A minibinder against an alphaproteobacterial exonuclease

We start with a 71-residue, three-helix minibinder that lays its first helix across an exonuclease from Alphaproteobacteria. Nothing here is measured: every structure and every change in binding comes from a model.

The target: MKIVVLDFETADTGADSACALGVVQIENGQICEEKAYLIRPPRRIFHFTHIHGLTWQHVCDAPTFKELLPTITGHFTGADFMAAHNAAFDRKVLLTCMGKAGHTPPSLGTLCTVQLARQAWGIYPTTLPAVCSHFNIALQHHDALSDARACARIITKAIEEDFPIERAKLNPPSYRVQMAAR

The starting binder: MSDEEEGIEALRFLMDQASKMMQRGASKDAVRRMLRVIRDLVREIGSEEARRIYNEFRSYYAEEFPEYFNQ

Predicted structure:
């Protein structure tokens, strides 16, 4: 089983505004590859520097998502799942960036480590720092690779305990459900 | 896709972004600024669907993360 764990940082409120990506691959319950990417987003004005510390100056010379696409898609070769902490966000960013680059996104199931931590251990609140504190997992400030690695460690912990991780598939909250016509 | 449908899709993504911020333990100031952006978009869309989605989002997260919704 291969799981590709992602963490995106975004520059602005657009789903295409990825400016950093951490990738961690899990194969057969073991972390086997970790990569970090800076990404030049499509617009220069940053709205979230106060969260992740990145500015246009940090990424202005980085490749675009389209330029990184062969490398990024290479991580998904043979993957059974993608995963993230609050995975609806990272999935939307990935699909939007791939679509704008003219690439068909991988047809993968998506695991959410928020759902995993709740179902496996009943941890509330289920913030990434709270789950990491529960397991003494190191978490470095404002680093996409550190966040992706923390998520990967959460998944490997669940696998070590024989928890059926496929139960942690992304389950959209009620506010995402369209109201049925009457 | 209609303008309302595009607005609703943008609204859902901003709510996913706010959720990600809360799940990462972002500061009260950061989350409250994003919540204001969300409320402004709800007002701009102006539809019952946008208001319903916002009210459900707020109810869901105010229970789990009351610190971002307290005045």
């Amino acid at each position: 089983m291969k799981i590709v764990v992602l963490d995106f940082e975004t520059a602005d409120t657009g789903a295409d505004s990825a400016c950093a990506l951490g990738v961690v691959q899990i194969e057969n319950g073991q972390i086997c590859e970790e990569k970090a990417y800076l990404i030049r987003p499509p617009r220069r004005i940053f709205h979230f520097t106060h969260i992740h510390g990145l500015t246009w100056q940090h990424v202005c010379d980085a490749p675009t998502f389209k330029e990184l696409l062969p490398t990024i898609t290479g991580h998904f070769t043979g993957a059974d799942f993608m995963a993230a902490h609050n995975a609806a966000f990272d999935r939307k960013v990935l699909l939007t960036c791939m679509g704008k680059a003219g690439h068909t996104p991988p047809s993968l199931g998506t695991l959410c480590t928020v759902q995993l931590a709740r179902q496996a251990w009943g941890i509330y609140p289920t913030t990434l720092p709270a789950v990491c504190s529960h397991f003494n997992i190191a978490l470095q400030h404002h680093d996409a690779l550190s966040d992706a690695r923390a998520c990967a460690r959460i998944i490997t912990k669940a696998i070590e305990e024989d928890f059926p991780i496929e139960r942690a598939k992304l389950n959209p909250p009620s506010y995402r459900v369209q109201m049925a016509a009457r | 896709m209609s303008d309302e449908e595009e607005g609703i899709e943008a609204l859902r993504f901003l709510m996913d972004q706010a959720s990600k911020m809360m799940q990462r333990g972002a500061s009260k100031d950061a989350v409250r600024r994003m919540l204001r952006v969300i409320r402004d978009l709800v007002r701009e869309i102006g539809s019952e669907e946008a208001r319903r989605i916002y009210n459900e989002f707020r109810s869901y997260y105010a229970e789990e993360f009351p610190e971002y919704f307290n005045q």

On helix 1, binder F13 lies between the target's T13–A15 loop and the helix bearing F89, K92 and V93. Further along, binder K20 pairs with target D7 and D90, and binder R24 with target D7, E9 and D147. Helix 2 meets target F48, H50 and I51, while helix 3 reaches target R118 and Y175. This design is our first running best.

1. On this prediction, R24K/E63P makes binding stronger. On helix 1, lysine keeps arginine's salt bridges to target D7, E9 and D147, and trades a hydrogen bond with target F8 for one with H141. On helix 3, P63 just grazes target Y124, where glutamate had no steady partner. We cannot divide the credit, and both swaps enter the running best.

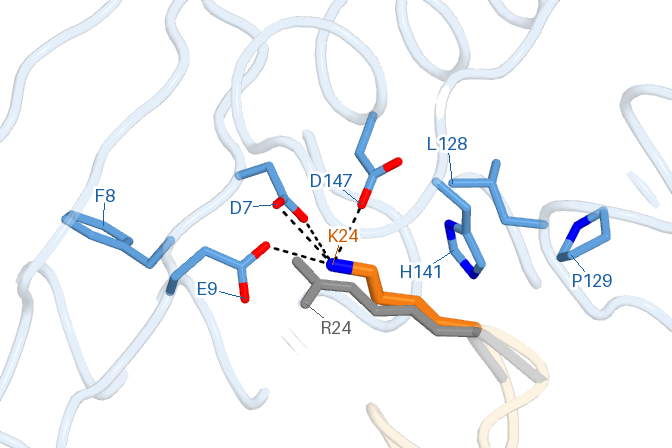
R24K near target D7, E9, H141 and D147, with the old side chain gray, the new one orange and target residues blue. Each close-up shows one of several predicted models, with close polar atoms joined by dashes; a bond that most other predictions lack is treated as absent in the text.

2. For I53V/F65P, the affinity forecast is a steep decline from the running best. Binder I53, on helix 3, rested against target Y175, and F65, in the following loop, against target T127. Neither smaller replacement keeps a steady contact, and binder R12 and M15 also let go of Y175. Lost packing is a plausible cause, and we drop the pair.

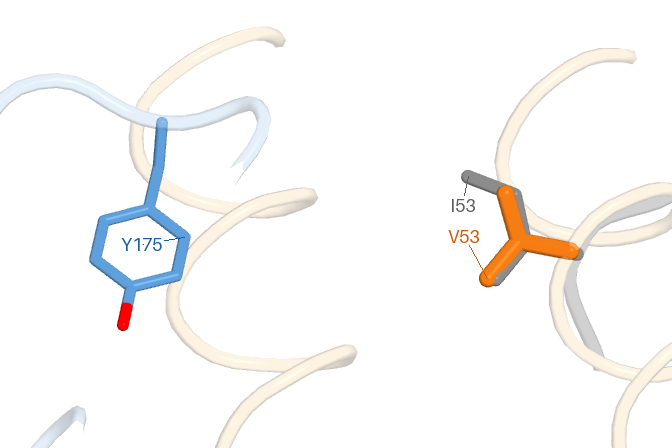
I53V beside target Y175.

3. Once Q23A/K24E is made, the binder is predicted to grip far more loosely than the running best. On helix 1, alanine keeps the backbone bond to target L128 but loses glutamine's contacts with target V114 and T126. Glutamate replaces lysine's salt bridges with a negative charge close to target D7 and D147. Repulsion probably contributes, and neither swap stays.

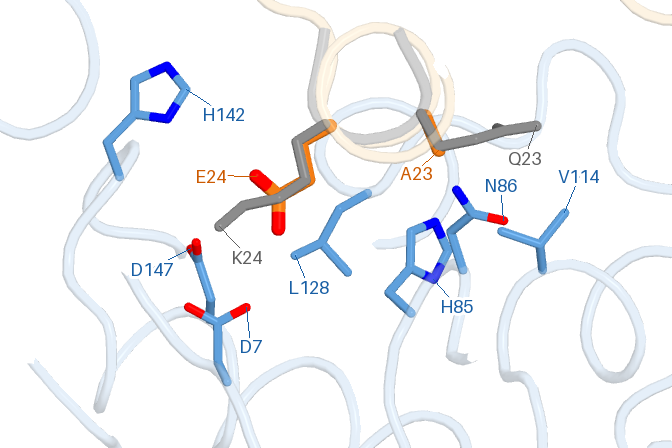
Q23A/K24E near target D7, N86, V114, L128 and D147.

4. Carrying D16L, the design is probably a stronger binder than the running best. The helix 1 aspartate touched target F89 and formed a salt bridge with R176. Leucine gives up that bridge and nestles against target A88, F89 and the side chain of K92. Binder R12 and M15 lose target Y175 here too, so that attachment seems dispensable. A nonpolar side chain appears to suit this largely greasy patch, and L16 joins the running best.

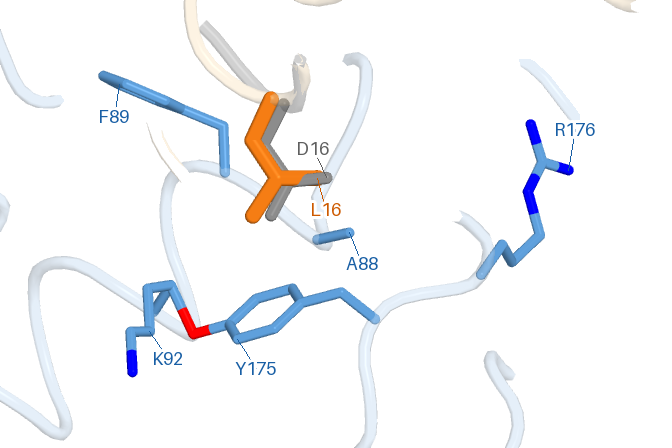
D16L with target A88, F89, K92, Y175 and R176.

5. By the model's account, R12L/E64A weakens binding. Binder R12, on helix 1, only brushed target R182, whereas E64, on helix 3, formed a salt bridge with target R118. Neither replacement finds a partner. The broken bridge is the likelier cause, and the running best stands.

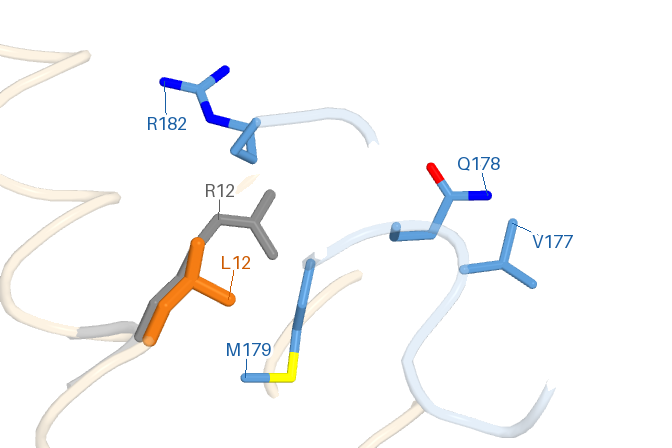
R12L near target V177, Q178, M179 and R182.

6. With K20R/K24R, predicted affinity falls below the running best. Both positions stay positive, but their partners shuffle. R20 gains target E9 and loses D90, R24 loses target E9, and the hydrogen bond to the target's H85 backbone passes from position 20 to 24. Charge alone seems insufficient, perhaps because two bulky arginines fit less well. We keep the lysines.

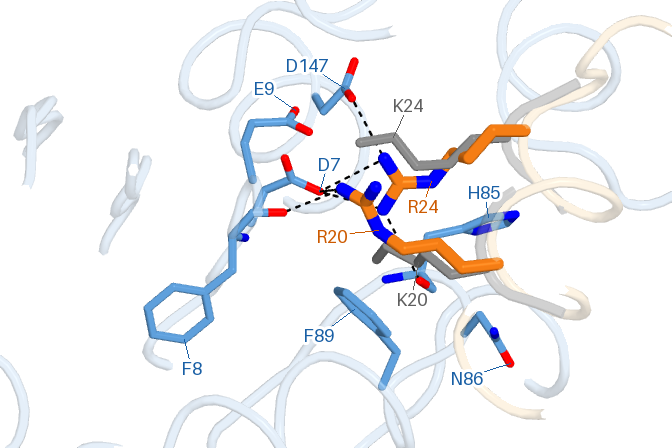
K20R/K24R among target D7, E9, H85, F89 and D147.

7. After Q23L/F57A, we expect about the same grip as the running best. Leucine loses the hydrogen bond to target T126 but preserves the packing with target N86 and V114 and the backbone bond to L128. This suggests that glutamine's amide is optional. Position 57, on helix 3, has no steady target contact either way. We carry neither forward.

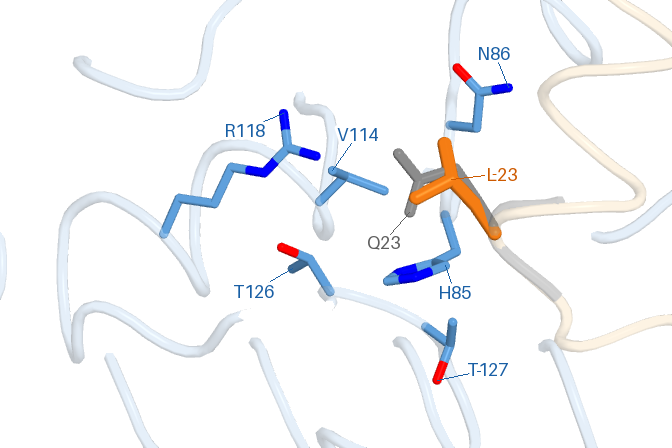
Q23L near target N86, V114 and T126.

8. The F13A/E64F mutant is probably a weaker binder than the running best. Alanine merely grazes target T13, vacating the space the ring filled between the target's loop and helix. F64 exchanges the salt bridge for packing against target V114, Q115 and R118. The whole binder also shifts, so blame is hard to place, and we set both aside.

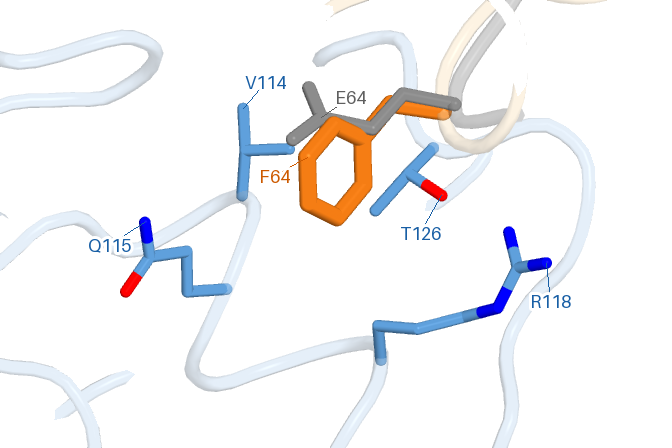
E64F near target V114, Q115, R118 and T126, with the old binder laid onto the new pose.

9. On this prediction, L16F/K20S makes binding much weaker. Phenylalanine meets the same target residues as leucine did. Serine still touches target F89 but loses the bridges to D7 and D90 and the bond to H85, while binder K24 lets go of target E9 and D147. The damage probably lies in this charged network, and the pair is discarded.

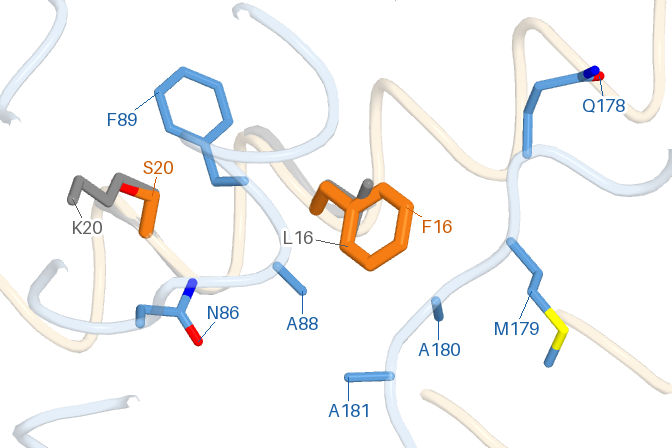
L16F/K20S near target N86, A88 and F89.

10. For K24E alone, the forecast is a decline in affinity from the running best. Glutamate hydrogen-bonds to target H141 and H142, but forfeits the salt bridges and sits close to target D7 and D147. This single swap is good evidence that the acidic cluster favors a positive partner. K24 stays.

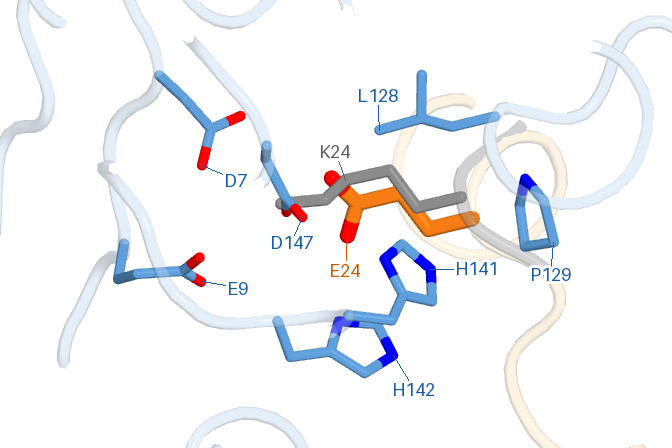
K24E among target D7, E9, H141, H142 and D147.

11. Once R12N/E56A is made, the binder should hold about as tightly as the running best, according to the model. Binder R12 and helix 3's E56 only skimmed target R182 and M179, and their replacements make no steady contact. Since the arginine appears expendable, suspicion for mutant 5 falls further on E64A. The running best is unchanged.

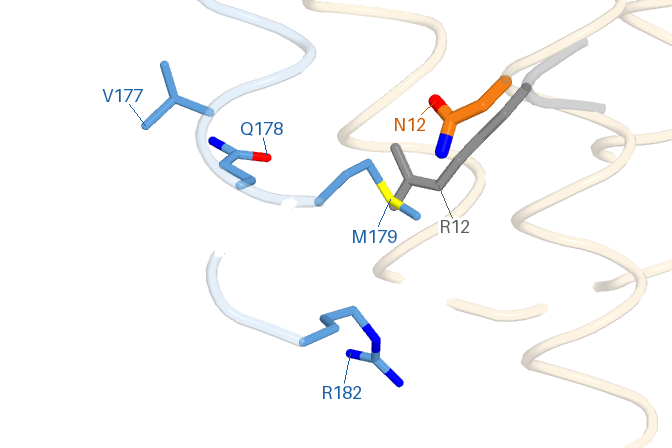
R12N near target V177, Q178, M179 and R182.

12. Carrying Q17I/A26E, the design is expected to bind more strongly than the running best. On helix 1, isoleucine sheds glutamine's hydrogen bonds to target T10 and D12, keeps target F48 and F89, and adds T13. Those aromatic rings plausibly welcome a nonpolar neighbor. In the loop after helix 1, where alanine had no steady contact, E26 leans on target I51 and hydrogen-bonds to H142. Either swap could be responsible, and both enter the running best.

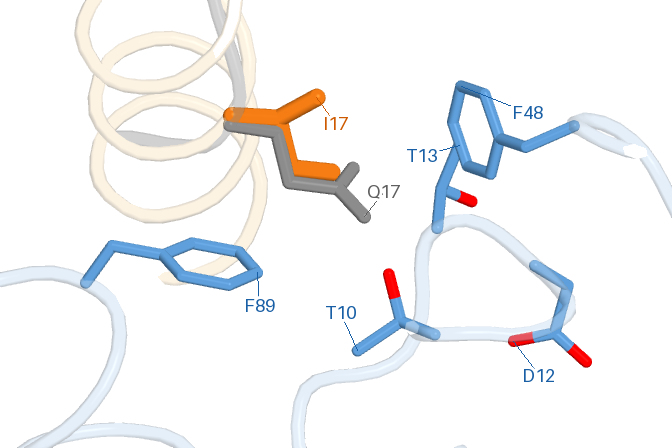
Q17I among target T10, D12, T13, F48 and F89.

13. In the model, F65V weakens binding. Valine loses the ring's contact with target T127, and neighboring binder E64 slips away from target Y124 and P125. The large side chain may steady this edge of the interface, which would also fit the proline in mutant 2. We keep F65.

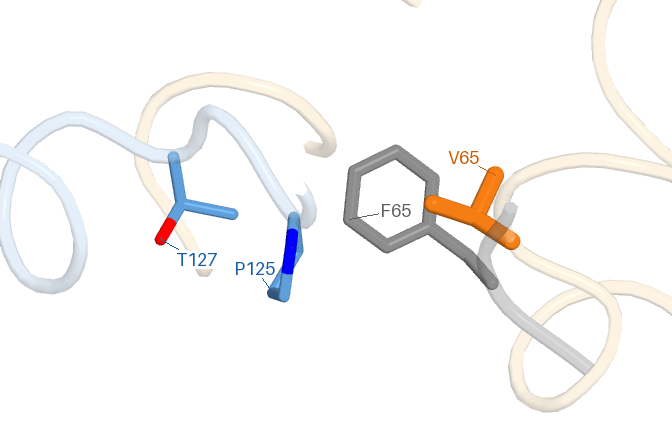
F65V beside target P125 and T127.

14. With F13I/K20L, computed affinity drops below the running best. Isoleucine retains only target K92 from the ring's broad footprint. Leucine still touches target F89 but cannot pair with D7 or D90. Both losses could matter, and we take neither swap.

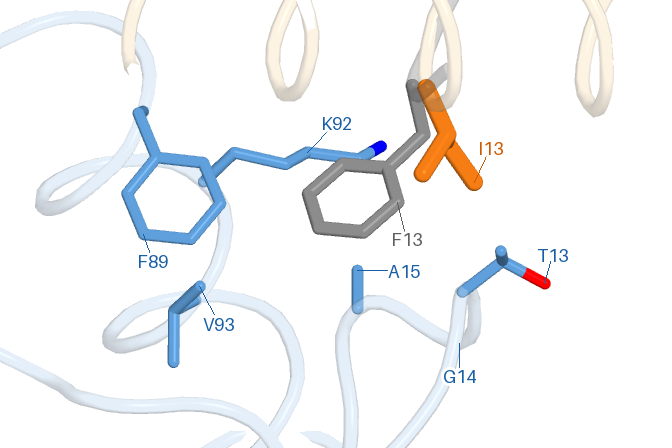
F13I near target T13, G14, A15, F89, K92 and V93.

15. After Y60V, the predicted grip is about that of the running best. The helix 3 tyrosine only brushed target Q115 and R118, and valine has no steady contact. This ring seems peripheral, and we leave it as it was.

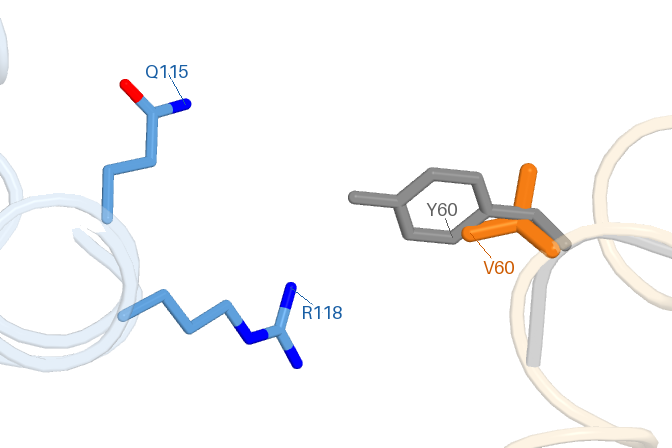
Y60V near target Q115 and R118.

16. The N55D/N70R mutant probably binds much like the running best. Neither position, on helix 3 and in the binder's tail, holds the target before or after, which may explain why the new charges matter so little. Neither is kept.

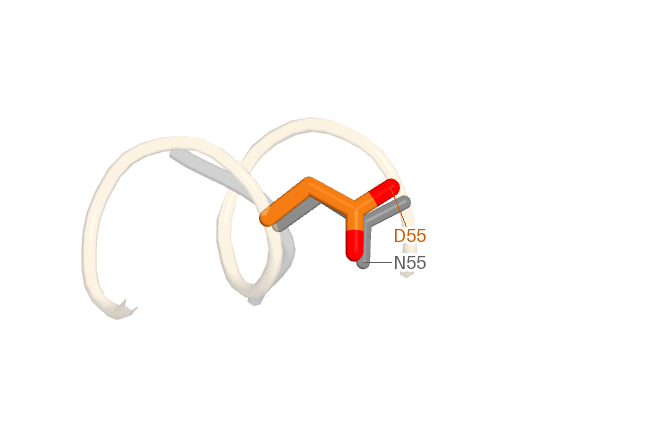
N55D, with no target residue close enough to be drawn.

The overall best is mutant 12, which carries D16L/Q17I/R24K/A26E/E63P. It is predicted to bind far more strongly than the starting design, and its modelled interface is confident.

Its sequence: MSDEEEGIEALRFLMLIASKMMQKGESKDAVRRMLRVIRDLVREIGSEEARRIYNEFRSYYAPEFPEYFNQ

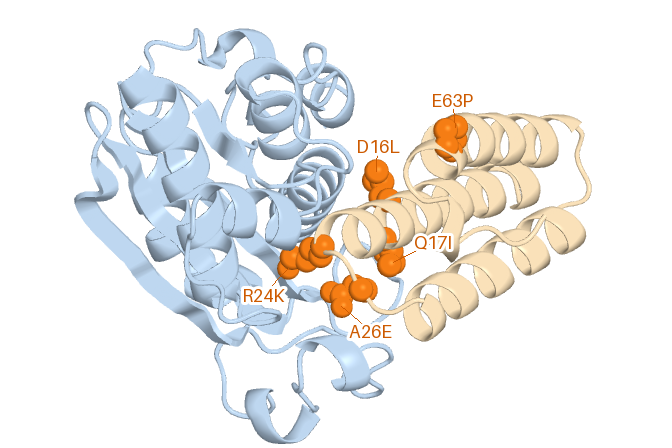
The final complex, with the target pale blue, the binder pale orange and side chains that differ from the start as orange spheres.

So what does this target want? The predictions favor a first helix with a nonpolar stretch followed by a positive one. Binder F13, L16 and I17 gather around target F89, and lysines at 20 and 24 meet the acidic cluster of target D7, E9, D90 and D147. Binder position 23 accepts glutamine or leucine against target N86 and V114. At the edges, the favored design has E26 by target H142, E64 opposite target R118, and a large ring at 65 on target T127. Single swaps support L16, K24 and F65, while the other preferences rest on paired changes.

The predictions argue against acid at binder position 24, uncharged residues at 20, arginines at both together, smaller side chains at 13 or 65, and giving up the glutamate at 64. Binder positions 12, 55, 56, 57, 60 and 70 look more forgiving.